Designing a minibinder against a LytTR-type domain

The target was an HTH LytTR-type domain-containing protein from Paraphotobacterium marinum. Its site was a patch of strands and adjoining loops, and the binder was a 79-residue miniprotein. All structures and outcomes here came from prediction, not measurement.

Target sequence: MEVTGDKSKSNKQNEKYFSVNALNQNIVVKENEIMRVESSGNYVHLHTTEHFFPMRQTLTTLLKELSGNFIQIKRGVVVNLKYVLDLNNNEMVLINEDRYTVSEKYIDELNLAWKNYA

Starting binder: MSERARERAREFARRLKEELGLEASEELLDGGDVDLSVSLERGALVYVIDQDDNIEQAPPPPDEAAEVAARVEELLRRQ

The two are predicted to dock like this:
Amino acid sequence: MEVTGDKSKSNKQNEKYFSVNALNQNIVVKENEIMRVESSGNYVHLHTTEHFFPMRQTLTTLLKELSGNFIQIKRGVVVNLKYVLDLNNNEMVLINEDRYTVSEKYIDELNLAWKNYA
Amino acid sequence: MSERARERAREFARRLKEELGLEASEELLDGGDVDLSVSLERGALVYVIDQDDNIEQAPPPPDEAAEVAARVEELLRRQ
């Protein structure tokens, strides 16, 4: 498990966090509060259950920092398995009732990860 | 250095506040493009304004912000 920055305040037994500069504030987002990540180009949105935060970062780079609970389900979309309510066939439902069709490219890896997680 | 993109971003921020009551800020990027960050109740939207008056929304709005994002885009793309 890896953290952003040099000697950041995160460690493997505790929680990782990400600093985002949004709303004229330096906001700290804990990894375990991130429900999903959506990306477009050089930006991502970190979605919690209550908020979304833009961060200037690519999805590829961010995935290297995220724990194994995060898995890609379609182009530009990564979810935290902690927040998955159900996965049936290729339809995923999150605890906030958002629904995603999982792309065929990712479904086998996702099914394995979900089986091991649940 | 692009004064044009910064001036447009400031104009958009003023209009966003006056017409929609939304706060916004700009950040100059390498190469002269400008990020316009628009504060929402539950998050923020980012638009990239280039030196040729083009405006690109960085990530698409989430569903919970789609209605307000549409109003922002209408304002930003109005001639």

Substituted residues always belong to the binder, and the residues they touch belong to the target.

We began with A44->H + P59->N. A44, on the binder's third strand, rested on P54, and P59, in a loop, on Y43 and H45. The pair was expected to weaken the complex greatly. No reliable pose emerged, so contacts could not explain why.

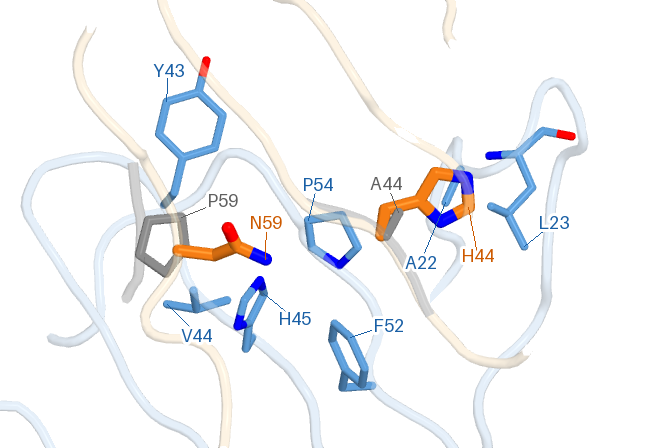
A44->H + P59->N, laid onto the earlier pose near target Y43, H45 and P54, with old side chains gray, new ones orange and target residues blue. Only one of the repeated predictions is pictured each time, with dashes for its possible hydrogen bonds; a bond that most other predictions lack is treated as absent in the text.

Again from the start came A44->Y + V48->P + D53->G. A44 touched P54, V48 grazed Y43, and D53 had no steady partner. The predicted affinity gain was large, and all three were kept. Y44 spread across A22, L23, I27, F53 and P54 and hydrogen-bonded to the P54 backbone, while P48 and G53 stayed peripheral. The ring plausibly covered a hydrophobic patch beyond alanine's reach, though this variant could not apportion credit.

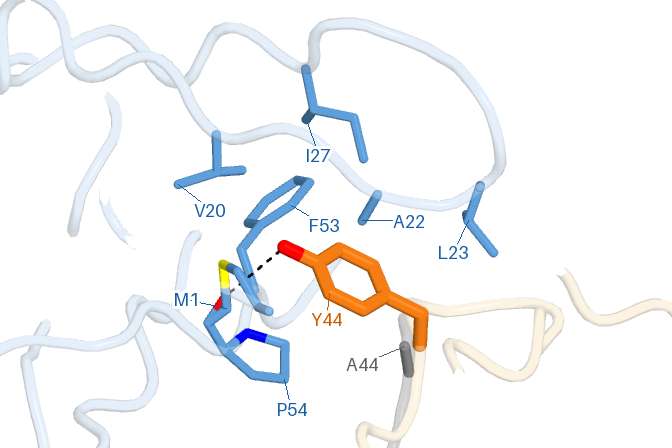
A44->Y beside target A22, L23, I27, F53 and P54.

Next was R42->Q + Y44->F + L45->M. The loop residue R42 hydrogen-bonded to the E50 and F52 backbones, Y44 covered its patch, and L45 lay against F52. The model suggested much looser binding than in the best design so far. F44 kept the packing but not the P54 hydrogen bond, Q42 lost E50, and M45 still met F52. Either missing polar link could have mattered.

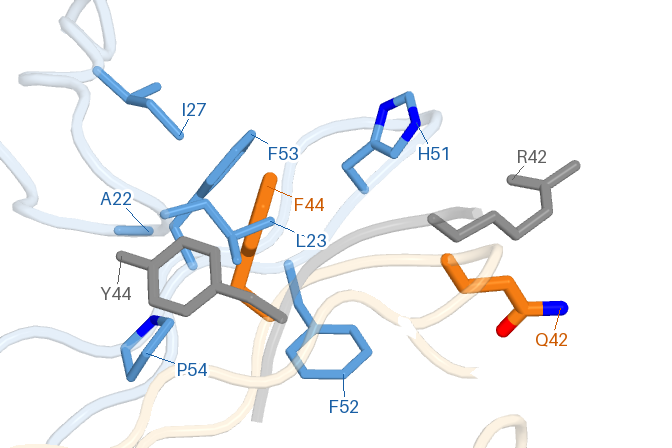
Y44->F and R42->Q near target F52, F53 and P54.

In L29->Y + Y44->M, the first strand's L29 had only brushed R56, whereas Y44 was extensively packed. This was expected to weaken the complex. Y29 settled against R56, and binder D33 gained a salt bridge there, but M44 missed F53 and the P54 hydrogen bond. A flexible chain probably replaced the ring imperfectly.

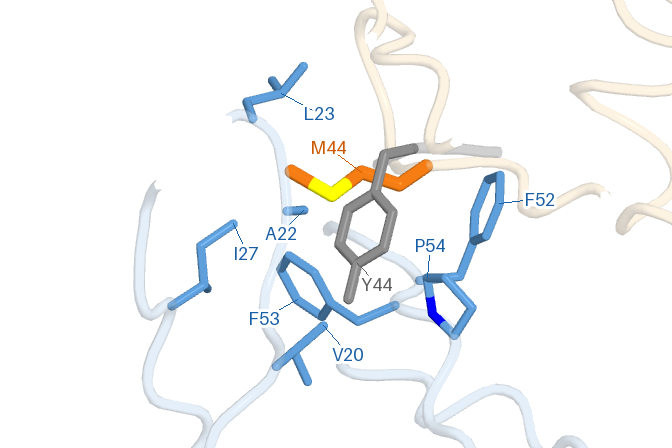
Y44->M among target A22, L23, I27, F53 and P54.

S25->E + Y44->A changed both the tyrosine and a first-strand serine that packed against L23 and N24 and hydrogen-bonded to their backbones. Predicted affinity fell steeply. E25 touched only L23, and A44 retained just P54 packing and a backbone bond to F52, so both positions had given up contacts.

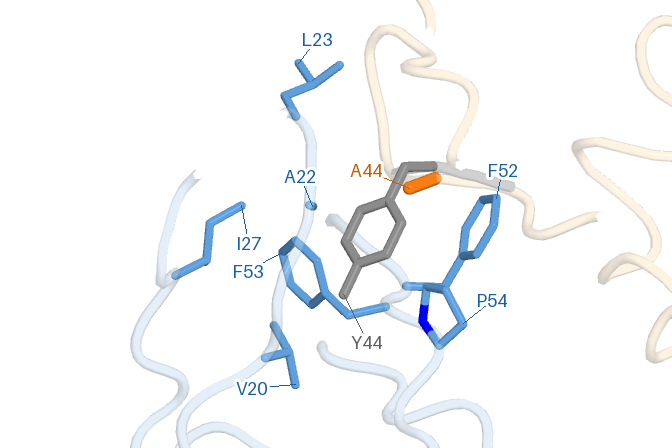
Y44->A near target L23, I27, F53 and P54.

Y44->K changed only the residue covering the hydrophobic patch. In the model, binding loosened sharply. Lysine kept P54 and made a backbone bond to F52, but left A22, L23, I27 and F53, and the binder's first strand rearranged its contacts. A charged tip likely suited this nonpolar surface poorly.

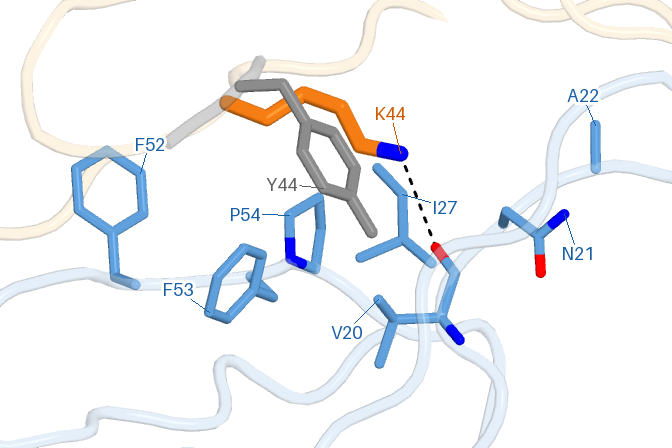
Y44->K near target A22, I27, F53 and P54.

E27->R replaced a first-strand glutamate that lay against N21 and A22 and hydrogen-bonded to the N24 backbone. It was expected to weaken the complex substantially. Arginine held only N21, while binder S37 left L23 and Y44 lost its P54 hydrogen bond. A carboxylate can accept a bond from a backbone amide and arginine's side chain cannot, which may explain the difference.

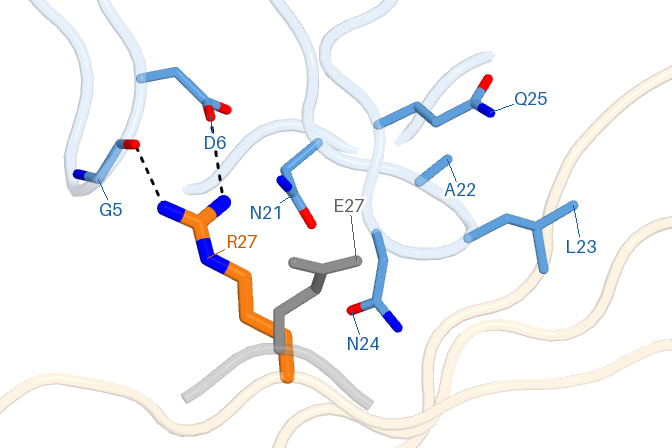
E27->R beside target N21, A22 and N24.

Then came E27->I + L29->M + V46->L. E27 held N21, A22 and N24, L29 grazed R56, and the third strand's V46 sat on Y43 and P54. A large affinity loss was predicted. M29 reached T4 and R56, and L46 kept valine's partners, but isoleucine at 27 retained only N21, and binder D35 lost its hydrogen bond to Y43. Added packing apparently could not replace polar links.

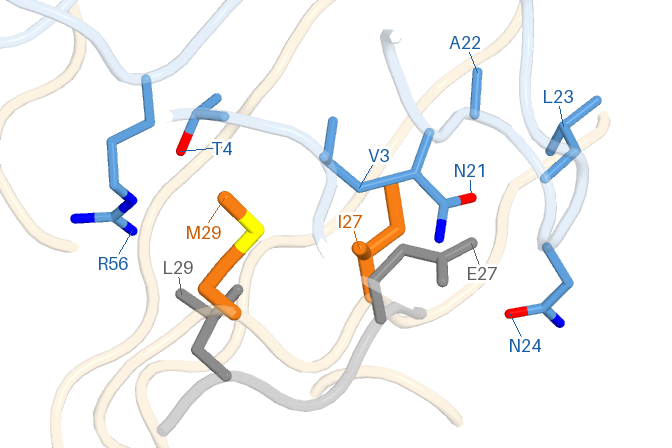
E27->I and L29->M near target T4, N21, N24 and R56.

With Y44->I + L45->F + P62->K, the tyrosine changed alongside two neighbors of F52, of which P62 also touched H47. Modeled binding was far looser, and the pose shifted. K62 traded its packing for a salt bridge with D98, and F45 added H45, but I44 missed I27, F53 and the P54 hydrogen bond. The new contacts seemed a poor exchange.

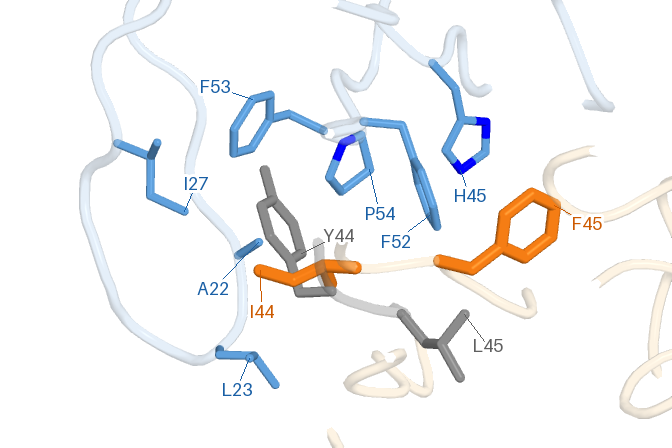
Y44->I and L45->F near target L23, H45, F52 and P54.

V46->I added one carbon to the residue resting on Y43 and P54. The complex was expected to be much weaker. Isoleucine kept both partners, yet binder Y44 lost its P54 hydrogen bond and S37 left L23. Perhaps the extra bulk nudged the binder's sheet out of position.

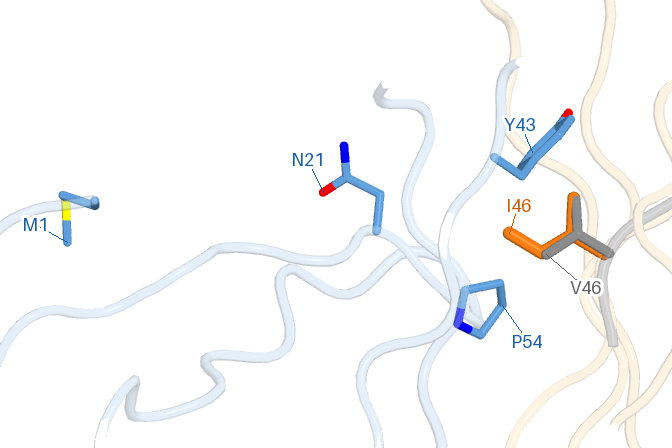
V46->I beside target Y43 and P54.

S25->A + E26->S altered the serine bonded to the L23 and N24 backbones and a glutamate that skimmed N24. Predicted affinity rose, and both were carried forward. A25 preserved the packing without those hydrogen bonds, and S26 remained marginal. Binder S37 now hydrogen-bonded to the L23 backbone and L29 packed against R56, suggesting that the smaller residues let the sheet seat better.

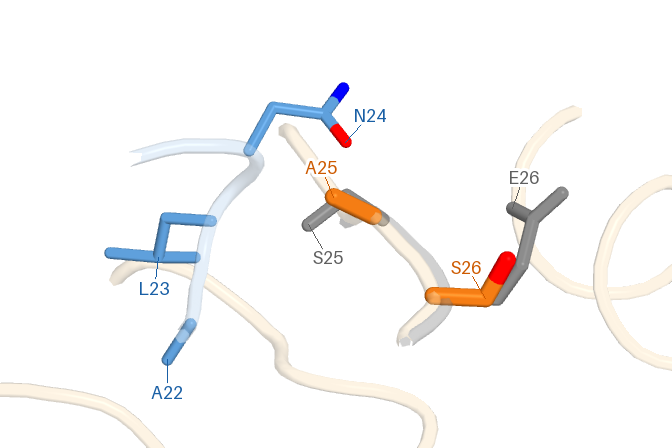
S25->A + E26->S beside target A22, L23 and N24.

P60->A replaced a loop proline whose backbone hydrogen-bonded to S40. The model suggested tighter binding, making this the best design so far. Alanine kept that bond, and binder P59 stopped packing on S40. The loop may have relaxed, but the contacts did not explain the gain.

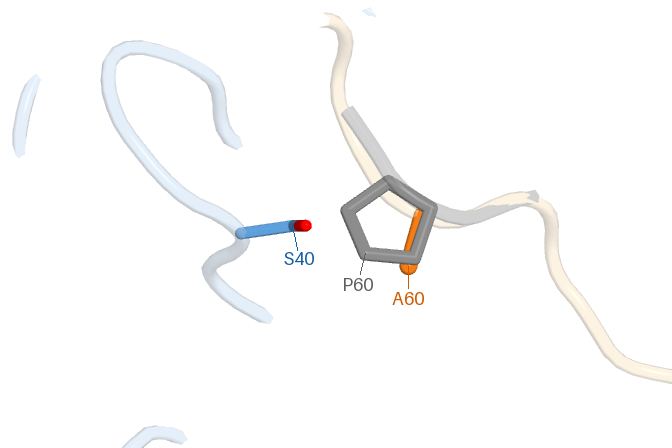
P60->A beside target S40.

E27->K + E41->T changed the glutamate at N21, A22 and N24 and a loop residue that scarcely reached H51. The pair was expected to weaken the complex. T41 stayed marginal, K27 held only N21, and binder R42 lost a salt bridge with E50. As with arginine and isoleucine, the missing hydrogen-bond acceptor at 27 was a likely cause.

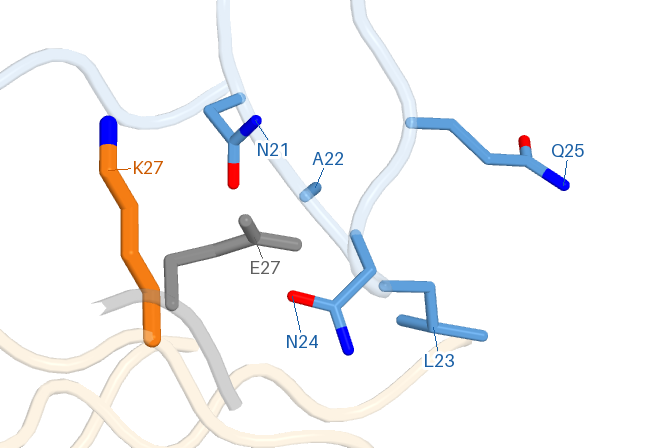
E27->K beside target N21, A22 and N24.

In D35->L + P48->R, the second strand's D35 had hydrogen-bonded to Y43 and formed a salt bridge with R56, while P48 grazed both. Predicted affinity dropped heavily, with no trustworthy pose to inspect. Removing an acid and adding a positive charge near the target's R56 could both have been unfavorable.

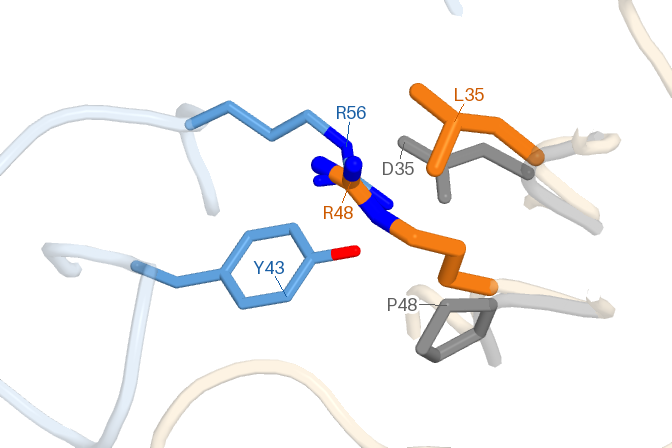
D35->L + P48->R, laid onto the earlier pose near target Y43 and R56.

R42->E + P48->L changed the same proline and the arginine that formed a salt bridge with E50 and bonded to the E50 and F52 backbones. Binding loosened greatly in the model. L48 remained peripheral, and E42 kept F52 but lost E50, probably through charge repulsion. Binder E27 also lost its packing on N21 and A22.

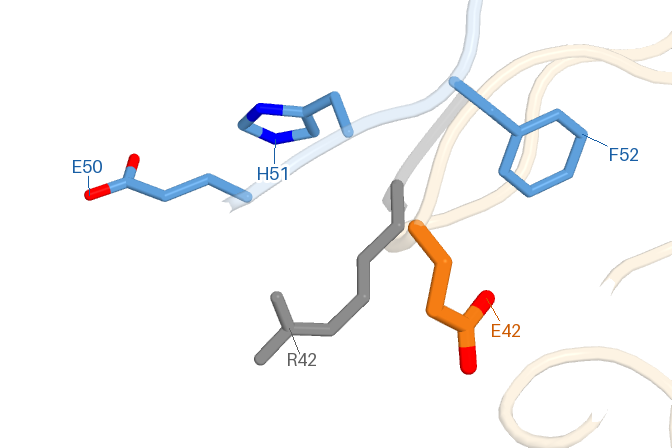
R42->E beside target E50, H51 and F52.

Y44->L + P62->A replaced the tyrosine on the hydrophobic patch and the proline on H47 and F52. A much weaker complex was expected. L44 reached L23, F53 and P54, but missed A22, I27 and the P54 hydrogen bond, while A62 lost H47. Both side chains seemed too small for their surfaces.

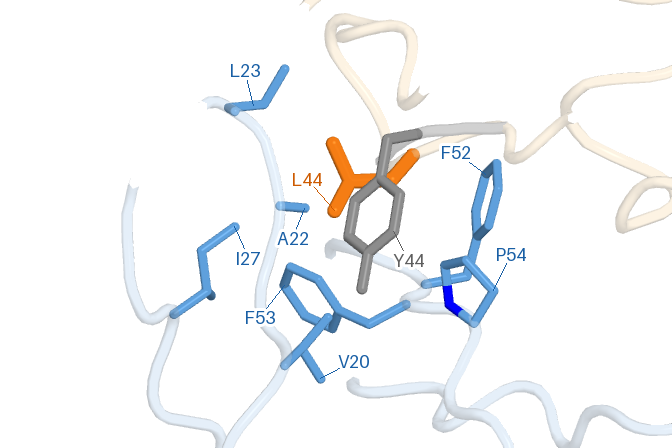
Y44->L among target A22, L23, I27, F53 and P54.

We then came to Y44->G + Q57->I + E64->N. Y44 covered its patch, Q57 had no lasting contact, and E64, on the second helix, leaned on F52. The predicted affinity loss was large. I57 found no steady partner and N64 stayed on F52, but glycine only skimmed the target, and binder E27 lost its contacts. The uncovered patch was the likeliest reason.

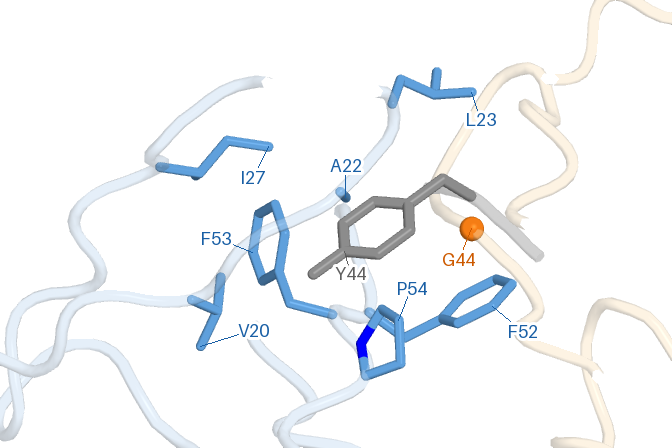
Y44->G near target L23, I27, F52, F53 and P54.

The best design overall was the one reached with P60->A, which also carried S25->A + E26->S + A44->Y + V48->P + D53->G. It was predicted to bind far better than the start, with a confidently modeled interface.

Final binder: MSERARERAREFARRLKEELGLEAASELLDGGDVDLSVSLERGYLVYPIDQDGNIEQAPAPPDEAAEVAARVEELLRRQ

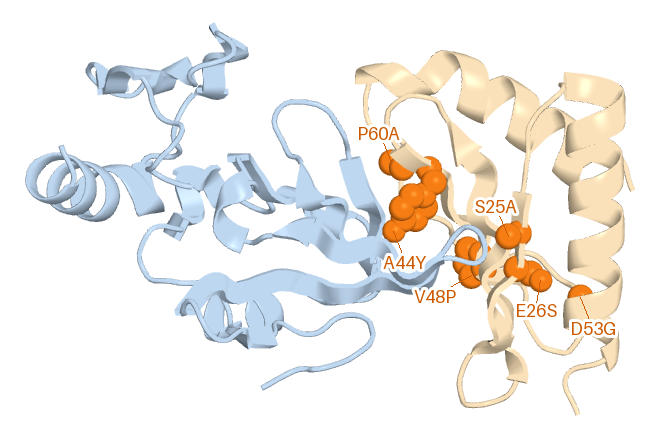
The whole final complex, with the target pale blue, the binder pale orange and side chains that differ from the start as orange spheres.

So what did this target want? The predictions favored tyrosine at binder position 44, with a ring to cover target A22, L23, I27, F53 and P54 and a hydroxyl able to bond to the backbone. Every variant replacing it fared worse, though only lysine was tested alone. Around it, they favored glutamate at 27 for the target's N24 backbone and, with less direct evidence, aspartate at 35 for Y43 and R56 and arginine at 42 for E50.

They also favored compact side chains: alanine and serine together at 25 and 26, valine at 46, and alanine at 60. Binder S37 against target L23, and P62 against H47 and F52, completed the modeled fit. The things to avoid, by these predictions, were positive charge at 27 or 44, extra bulk at 46, and trading well-placed polar contacts for more hydrophobic packing.